The target, a colicin D immunity protein domain-containing protein from Pseudomonadota: MKRFPAIESVLKTIFNAEDGLSEDVAIRLYQRTAKSSYSNLKAELEEAFASDAVCWRDMLLTEEYEVFDADSEQEAKAYARKILWDPLFLRAPEQ

The starting antibody Fv: VH: QVQLVQSGAEVKKPGSSVKVSCKASGGNVTTYGAHWVRQAPGQGLEWIGRILSILGAANYNQKFKGRATITADKSTSTAYMELSSLRSEDTAVYYCARGIKADSSNKDYWGQGTLVTVSS VL: QIQLTQSPSSLSASVGDRVTITCSASSSVNALYWYQQKPGKAPKAWIYYIDNLYSGVPSRFSGSGSGTDYTLTISSLQPEDFATYYCQQRYDYPRTFGGGTKVEIK

The site spans a largely helical stretch from target Ser9 to Thr33, including acidic Glu18 and Asp19, and an acidic loop from Leu61 to Asp69. Numbering is sequential along each chain; antibody residues are marked heavy-chain or light-chain, and unmarked residues are the target's. All structures and binding effects here are computed, not measured. Each step alters the parent sequence, meaning the best design so far.

Problem: Heavy-chain Leu52 rests against target Glu63, Tyr65 and Glu66. Will the target be bound less tightly after L52G?

Solution: No, more tightly in the prediction, and this becomes the parent sequence. Glycine only grazes Glu18 and Glu66, while light-chain Tyr93 moves its hydrogen bond from Glu18 to the Glu64 backbone. Leucine may suit this acidic surface poorly.

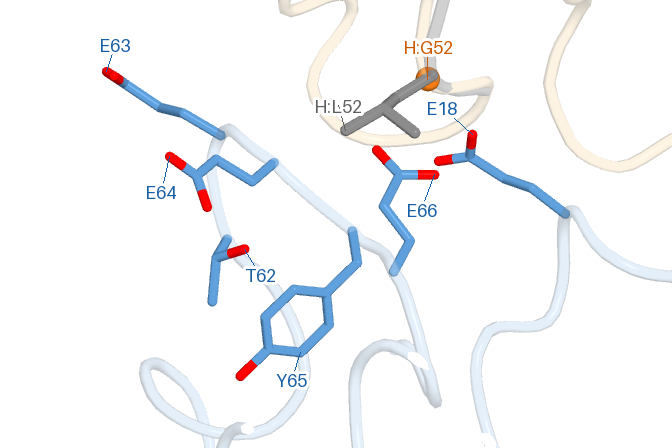
Heavy-chain L52G, with the old side chain gray, the new residue orange, and target Glu18 and Thr62 to Glu66 blue. These views use one predicted model apiece and draw its polar contacts as dashes; the text follows the consensus of the predictions, so the two can differ.

Problem: Heavy-chain Arg50 forms a salt bridge with Glu18, and heavy-chain Asn106 touches Leu21, Ser22 and Val25. Which binds more strongly, R50K+N106Q or the parent sequence?

Solution: The parent sequence, by a large predicted margin. Lysine keeps the salt bridge, while glutamine loses a hydrogen bond to the Ser22 backbone. These conservative swaps may disturb a precise geometry, but neither can be blamed alone.

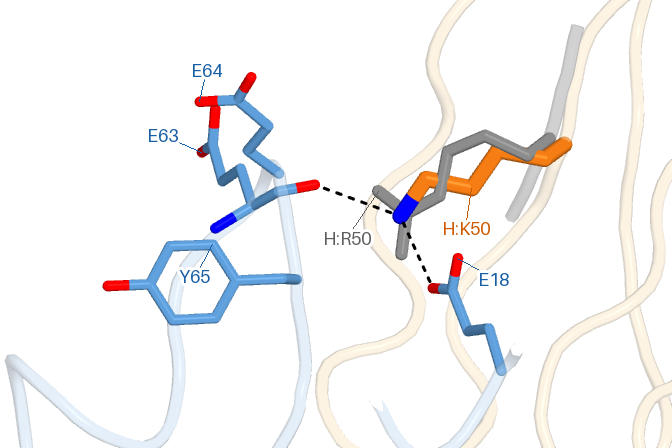
Heavy-chain R50K with target Glu18, Glu63 and Glu64.

Problem: Heavy-chain Leu55 lies against Leu61 and Thr62. Would dropping L55T from the panel mean missing a better binder?

Solution: No, drop it; predicted binding declines. Threonine adds a hydrogen bond to Glu66 but loses Thr62, suggesting that nonpolar packing is worth more here.

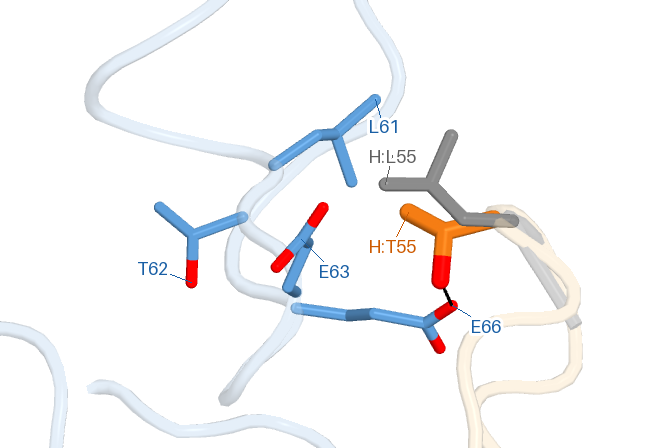
Heavy-chain L55T with target Leu61, Thr62 and Glu66.

Problem: Heavy-chain His35 hydrogen-bonds to Glu18, and light-chain Tyr33 brushes Thr13. Will binding loosen after H35G+Y33F?

Solution: Yes, it is predicted to loosen. Neither new residue keeps a steady hold on the target. Removing histidine may leave a gap beside Glu18, though this step does not separate the swaps.

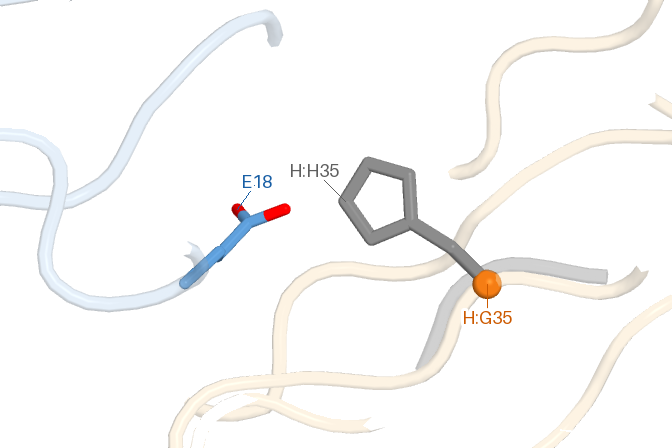
Heavy-chain H35G with target Glu18.

Problem: Light-chain Y33S alone replaces that tyrosine near Thr13. How does it rank against the parent sequence?

Solution: They look equivalent in the prediction. Serine makes no lasting contact, and two salt bridges elsewhere give way as other contacts form. The ring seems dispensable, which points suspicion at the histidine swap in the previous step.

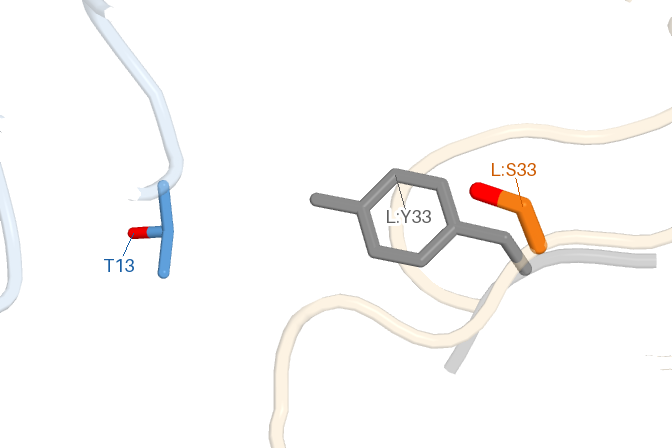
Light-chain Y33S with target Thr13.

Problem: Heavy-chain L55S shortens the side chain that meets Leu61 and Thr62. Would skipping it mean missing a better binder?

Solution: No; predicted binding falls sharply. Serine hydrogen-bonds to Glu66 as threonine does, but loses both packing partners. The larger penalty fits a need for nonpolar bulk.

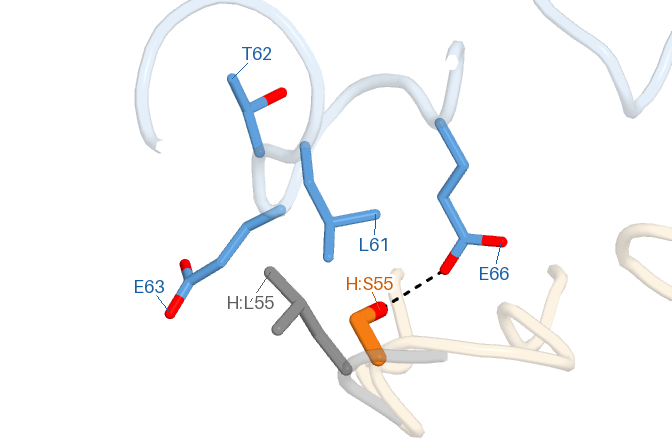
Heavy-chain L55S with target Leu61, Thr62 and Glu66.

Problem: Heavy-chain Leu55 covers Leu61 and Thr62, and light-chain Asp51 pairs with Arg32. Will the target be held less tightly after L55Y+D51K?

Solution: Yes, less tightly, as modelled. Tyrosine trades Leu61 for Glu63, and lysine breaks the salt bridge, bringing a like charge near Arg32. Either could account for the decline.

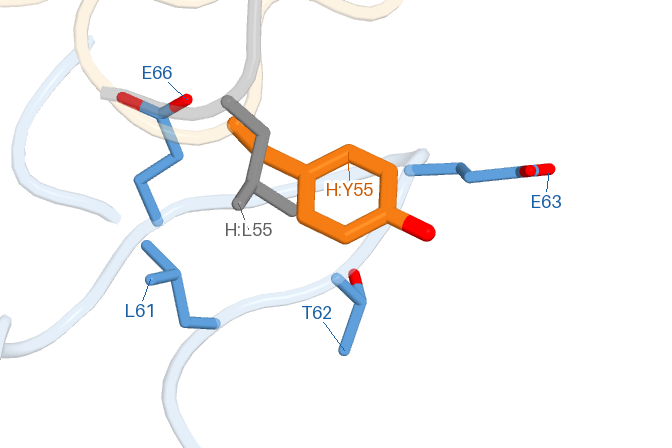
Heavy-chain L55Y with target Leu61, Thr62 and Glu63.

Problem: Heavy-chain Asp108 has no stable target contact. Which binds more strongly, D108Y or the parent sequence?

Solution: The variant is predicted to be stronger and becomes the parent sequence. Tyrosine settles against Asp19. It probably helps by adding contact surface, removing a negative charge near an acidic patch, or both.

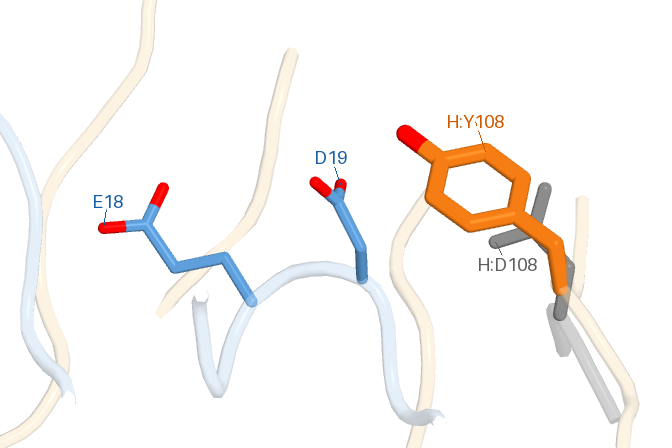
Heavy-chain D108Y with target Glu18 and Asp19.

Problem: Heavy-chain Asn106 leans on Leu21 and Val25, while light-chain Val29 makes no regular contact. Would dropping N106A+V29I mean missing a better binder?

Solution: Yes, keep it; predicted binding improves, and both swaps join the parent sequence. Alanine only skims Gly20 and Leu21, and isoleucine stays off the target. However, heavy-chain Lys101 now meets Ala17 and Leu21, and heavy-chain Ser104 hydrogen-bonds to Asp24. The smaller residue may let CDR-H3 settle closer, but the credit belongs to the pair.

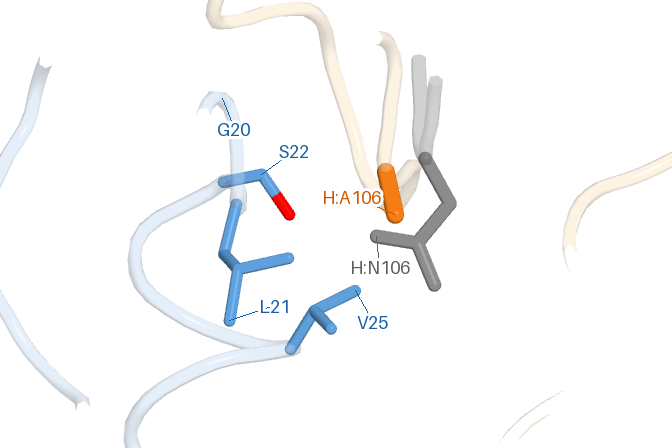
Heavy-chain N106A with target Gly20, Leu21 and Val25.

Problem: Heavy-chain Tyr32 has no steady partner on the target. Will binding weaken after Y32P?

Solution: No, computed binding is about equal. Proline finds no partner either, and the loop apparently tolerates its rigidity.

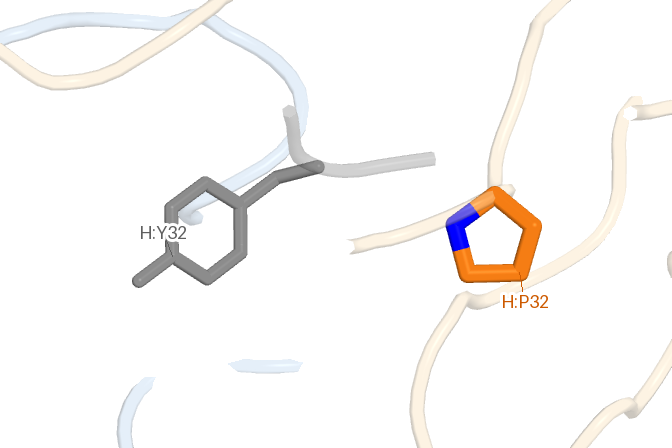
Heavy-chain Y32P, with the old binder laid onto the new pose and no target residue near enough to draw.

Problem: Heavy-chain Ile54 sits against Leu61, Glu66 and Asp69. Which binds more strongly, I54R or the parent sequence?

Solution: Neither; the predictions are similar. Arginine keeps those contacts and adds a salt bridge to Asp69. The cost of stripping water from the charges may cancel that gain.

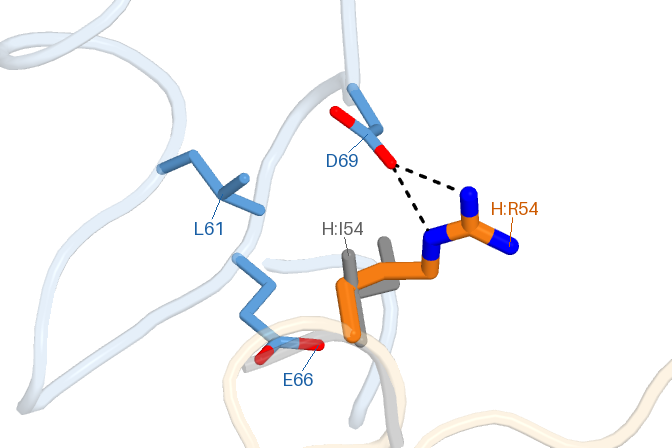
Heavy-chain I54R with target Leu61, Glu66 and Asp69.

Problem: Light-chain Tyr91 hydrogen-bonds to Lys12 through its backbone. Would omitting Y91Q forfeit a better binder?

Solution: No, it is expected to bind about the same. The backbone bond survives, and glutamine's new hydrogen bond to Ser9 seems to add little.

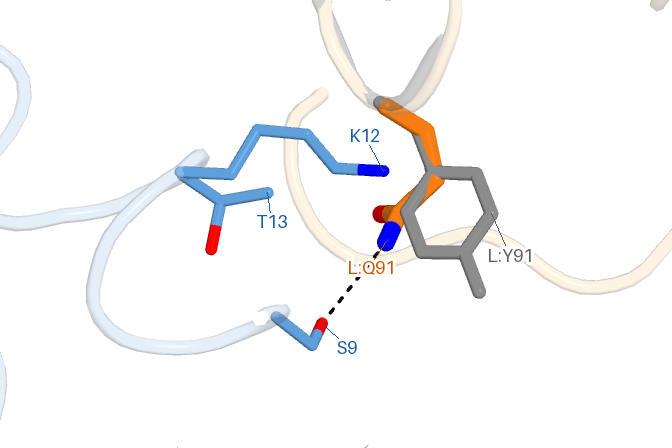
Light-chain Y91Q with target Ser9, Lys12 and Thr13.

Problem: Heavy-chain Leu55 contacts Leu61 and Thr62, and light-chain Ala31 touches Thr13. Will the target be bound less tightly after L55R+A31R?

Solution: Yes, far less tightly in the prediction. Heavy-chain Arg55 keeps Leu61 and gains a salt bridge to Asp58 but loses Thr62, while light-chain Arg31 hydrogen-bonds to Thr13. Polar contacts again seem a poor substitute for leucine's fit, although the light-chain swap may share the blame.

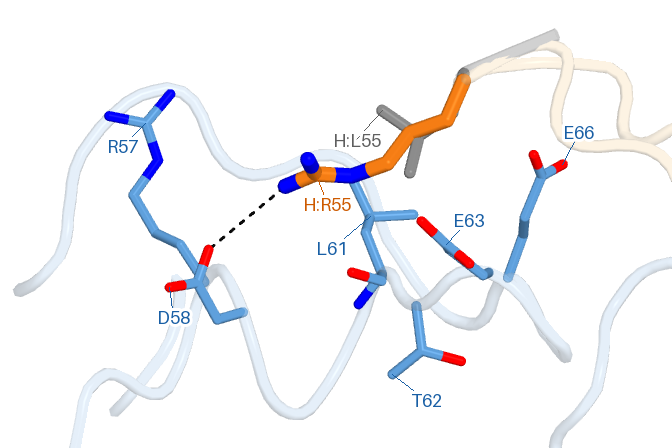
Heavy-chain L55R with target Asp58, Leu61 and Thr62.

Problem: Heavy-chain Ser53 bonds to Glu66 through its backbone, and light-chain Tyr93 touches and hydrogen-bonds to Glu64. How does S53L+Y93L rank against the parent sequence?

Solution: They are modelled as roughly equivalent. The Glu66 bond persists, and light-chain Leu93 still lies against Glu64, so the lost hydrogen bond appears expendable.

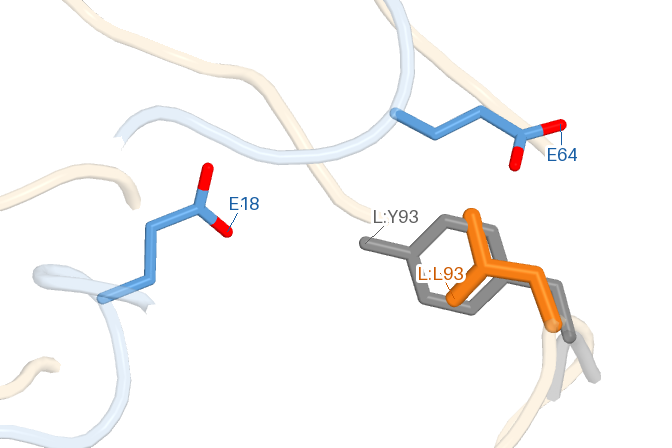
Light-chain Y93L with target Glu18 and Glu64.

Problem: Heavy-chain Tyr32 lacks a steady contact, and heavy-chain Gly52 grazes Glu18 and Glu66. Would dropping Y32T+G52Q mean missing a better binder?

Solution: No, predicted binding hardly changes. Threonine stays off the target; glutamine touches Glu63 and bonds to the Thr62 backbone, while heavy-chain His35 loses its bond to Glu18. Glycine is apparently not essential, so its earlier benefit may come from removing leucine.

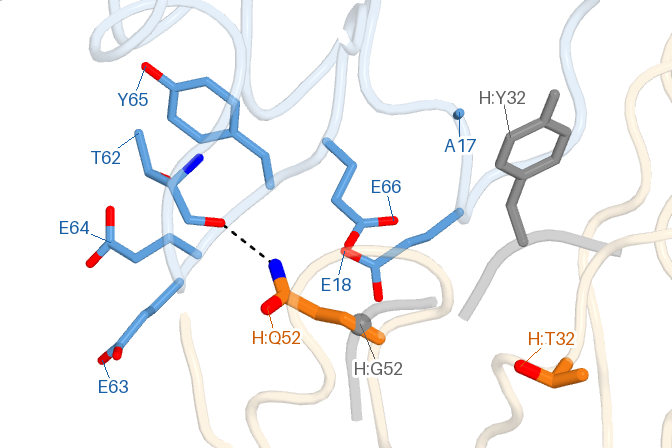
Heavy-chain Y32T+G52Q with target Ala17, Glu18 and Thr62 to Glu66.

Problem: Heavy-chain Ser53 bonds to Glu66, and heavy-chain Tyr108 now only brushes Glu18 and Asp19. Will binding loosen after S53L+Y108L?

Solution: Yes, the prediction is weaker. Both leucines preserve those contacts, but heavy-chain Lys101 lets go of Ala17 and Leu21, and heavy-chain Ser104 of Asp24. Since S53L is tolerated in another pairing, Y108L is the likelier cause, perhaps because the ring supports CDR-H3.

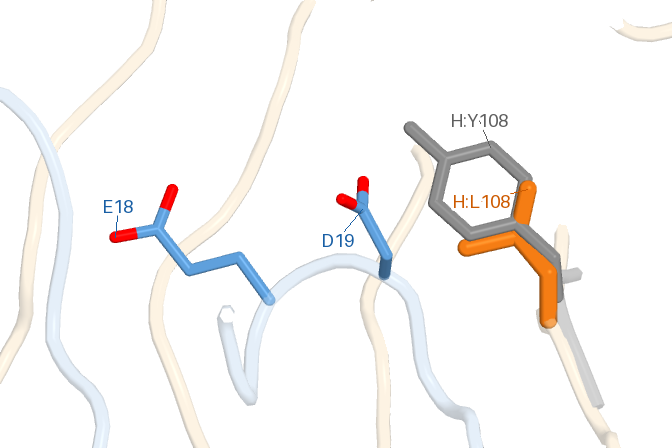
Heavy-chain Y108L with target Glu18 and Asp19.

Problem: Heavy-chain S53D puts an acid where serine's backbone bonds to Glu66. Which binds more strongly, the variant or the parent sequence?

Solution: Neither, as computed. The bond remains, and because it uses the backbone, the side chain probably matters little.

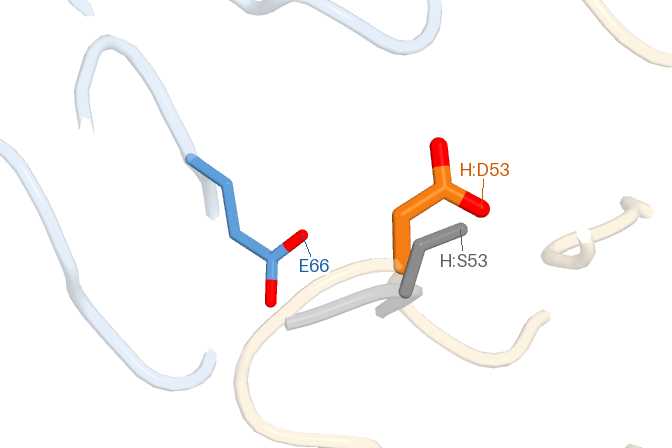
Heavy-chain S53D with target Glu66.

Problem: Heavy-chain Lys107 pairs backbone to backbone with Gly20, and light-chain Tyr93 engages Glu64. Would leaving out K107Y+Y93L forfeit a better binder?

Solution: No, expected binding is about the same. The new tyrosine retains the Gly20 bond, and leucine again touches Glu64 without a hydrogen bond. Neither original side chain seems essential.

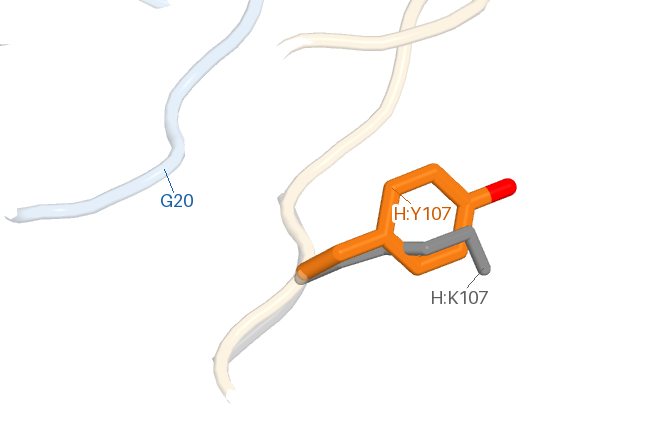
Heavy-chain K107Y with target Gly20.

The best design carries heavy-chain L52G+N106A+D108Y and light-chain V29I, and is predicted to bind far better than the start.

Its sequence: VH: QVQLVQSGAEVKKPGSSVKVSCKASGGNVTTYGAHWVRQAPGQGLEWIGRIGSILGAANYNQKFKGRATITADKSTSTAYMELSSLRSEDTAVYYCARGIKADSSAKYYWGQGTLVTVSS VL: QIQLTQSPSSLSASVGDRVTITCSASSSINALYWYQQKPGKAPKAWIYYIDNLYSGVPSRFSGSGSGTDYTLTISSLQPEDFATYYCQQRYDYPRTFGGGTKVEIK

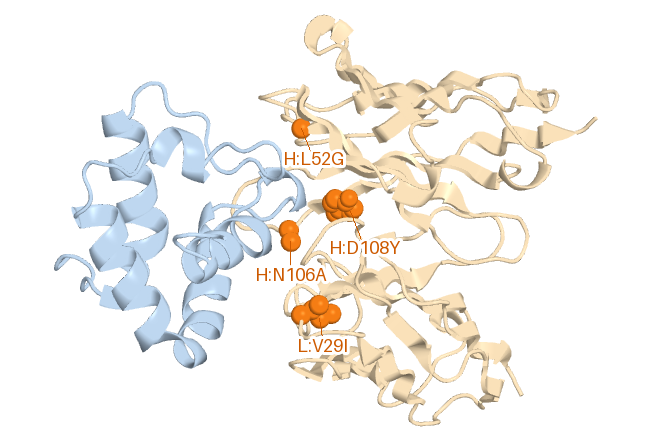
The final complex, with the target pale blue, the binder pale orange and side chains that differ from the start as orange spheres.

On the target's acidic loop, the predictions favor heavy-chain Leu55 against Leu61 and Thr62, with backbone bonds from heavy-chain positions 53 to 55 to Glu66. Every variant replacing that leucine fares worse, whether with a small polar, aromatic or charged residue, although only the small polar ones are tested alone. Heavy-chain position 52 prefers glycine to leucine and appears to accept glutamine.

Around target Glu18 and Asp19, they favor keeping heavy-chain His35 and Arg50, on the evidence of paired swaps, and placing tyrosine rather than aspartate, or probably leucine, at heavy-chain position 108. A small heavy-chain Ala106, together with light-chain Ile29, accompanies broader CDR-H3 contact, while light-chain Tyr48 and Tyr49 cover the nonpolar patch of Ile14, Leu21, Val25 and Leu29. Overall, the predictions argue against trading nonpolar packing for extra hydrogen bonds, or adding positive charge simply because the target is acidic.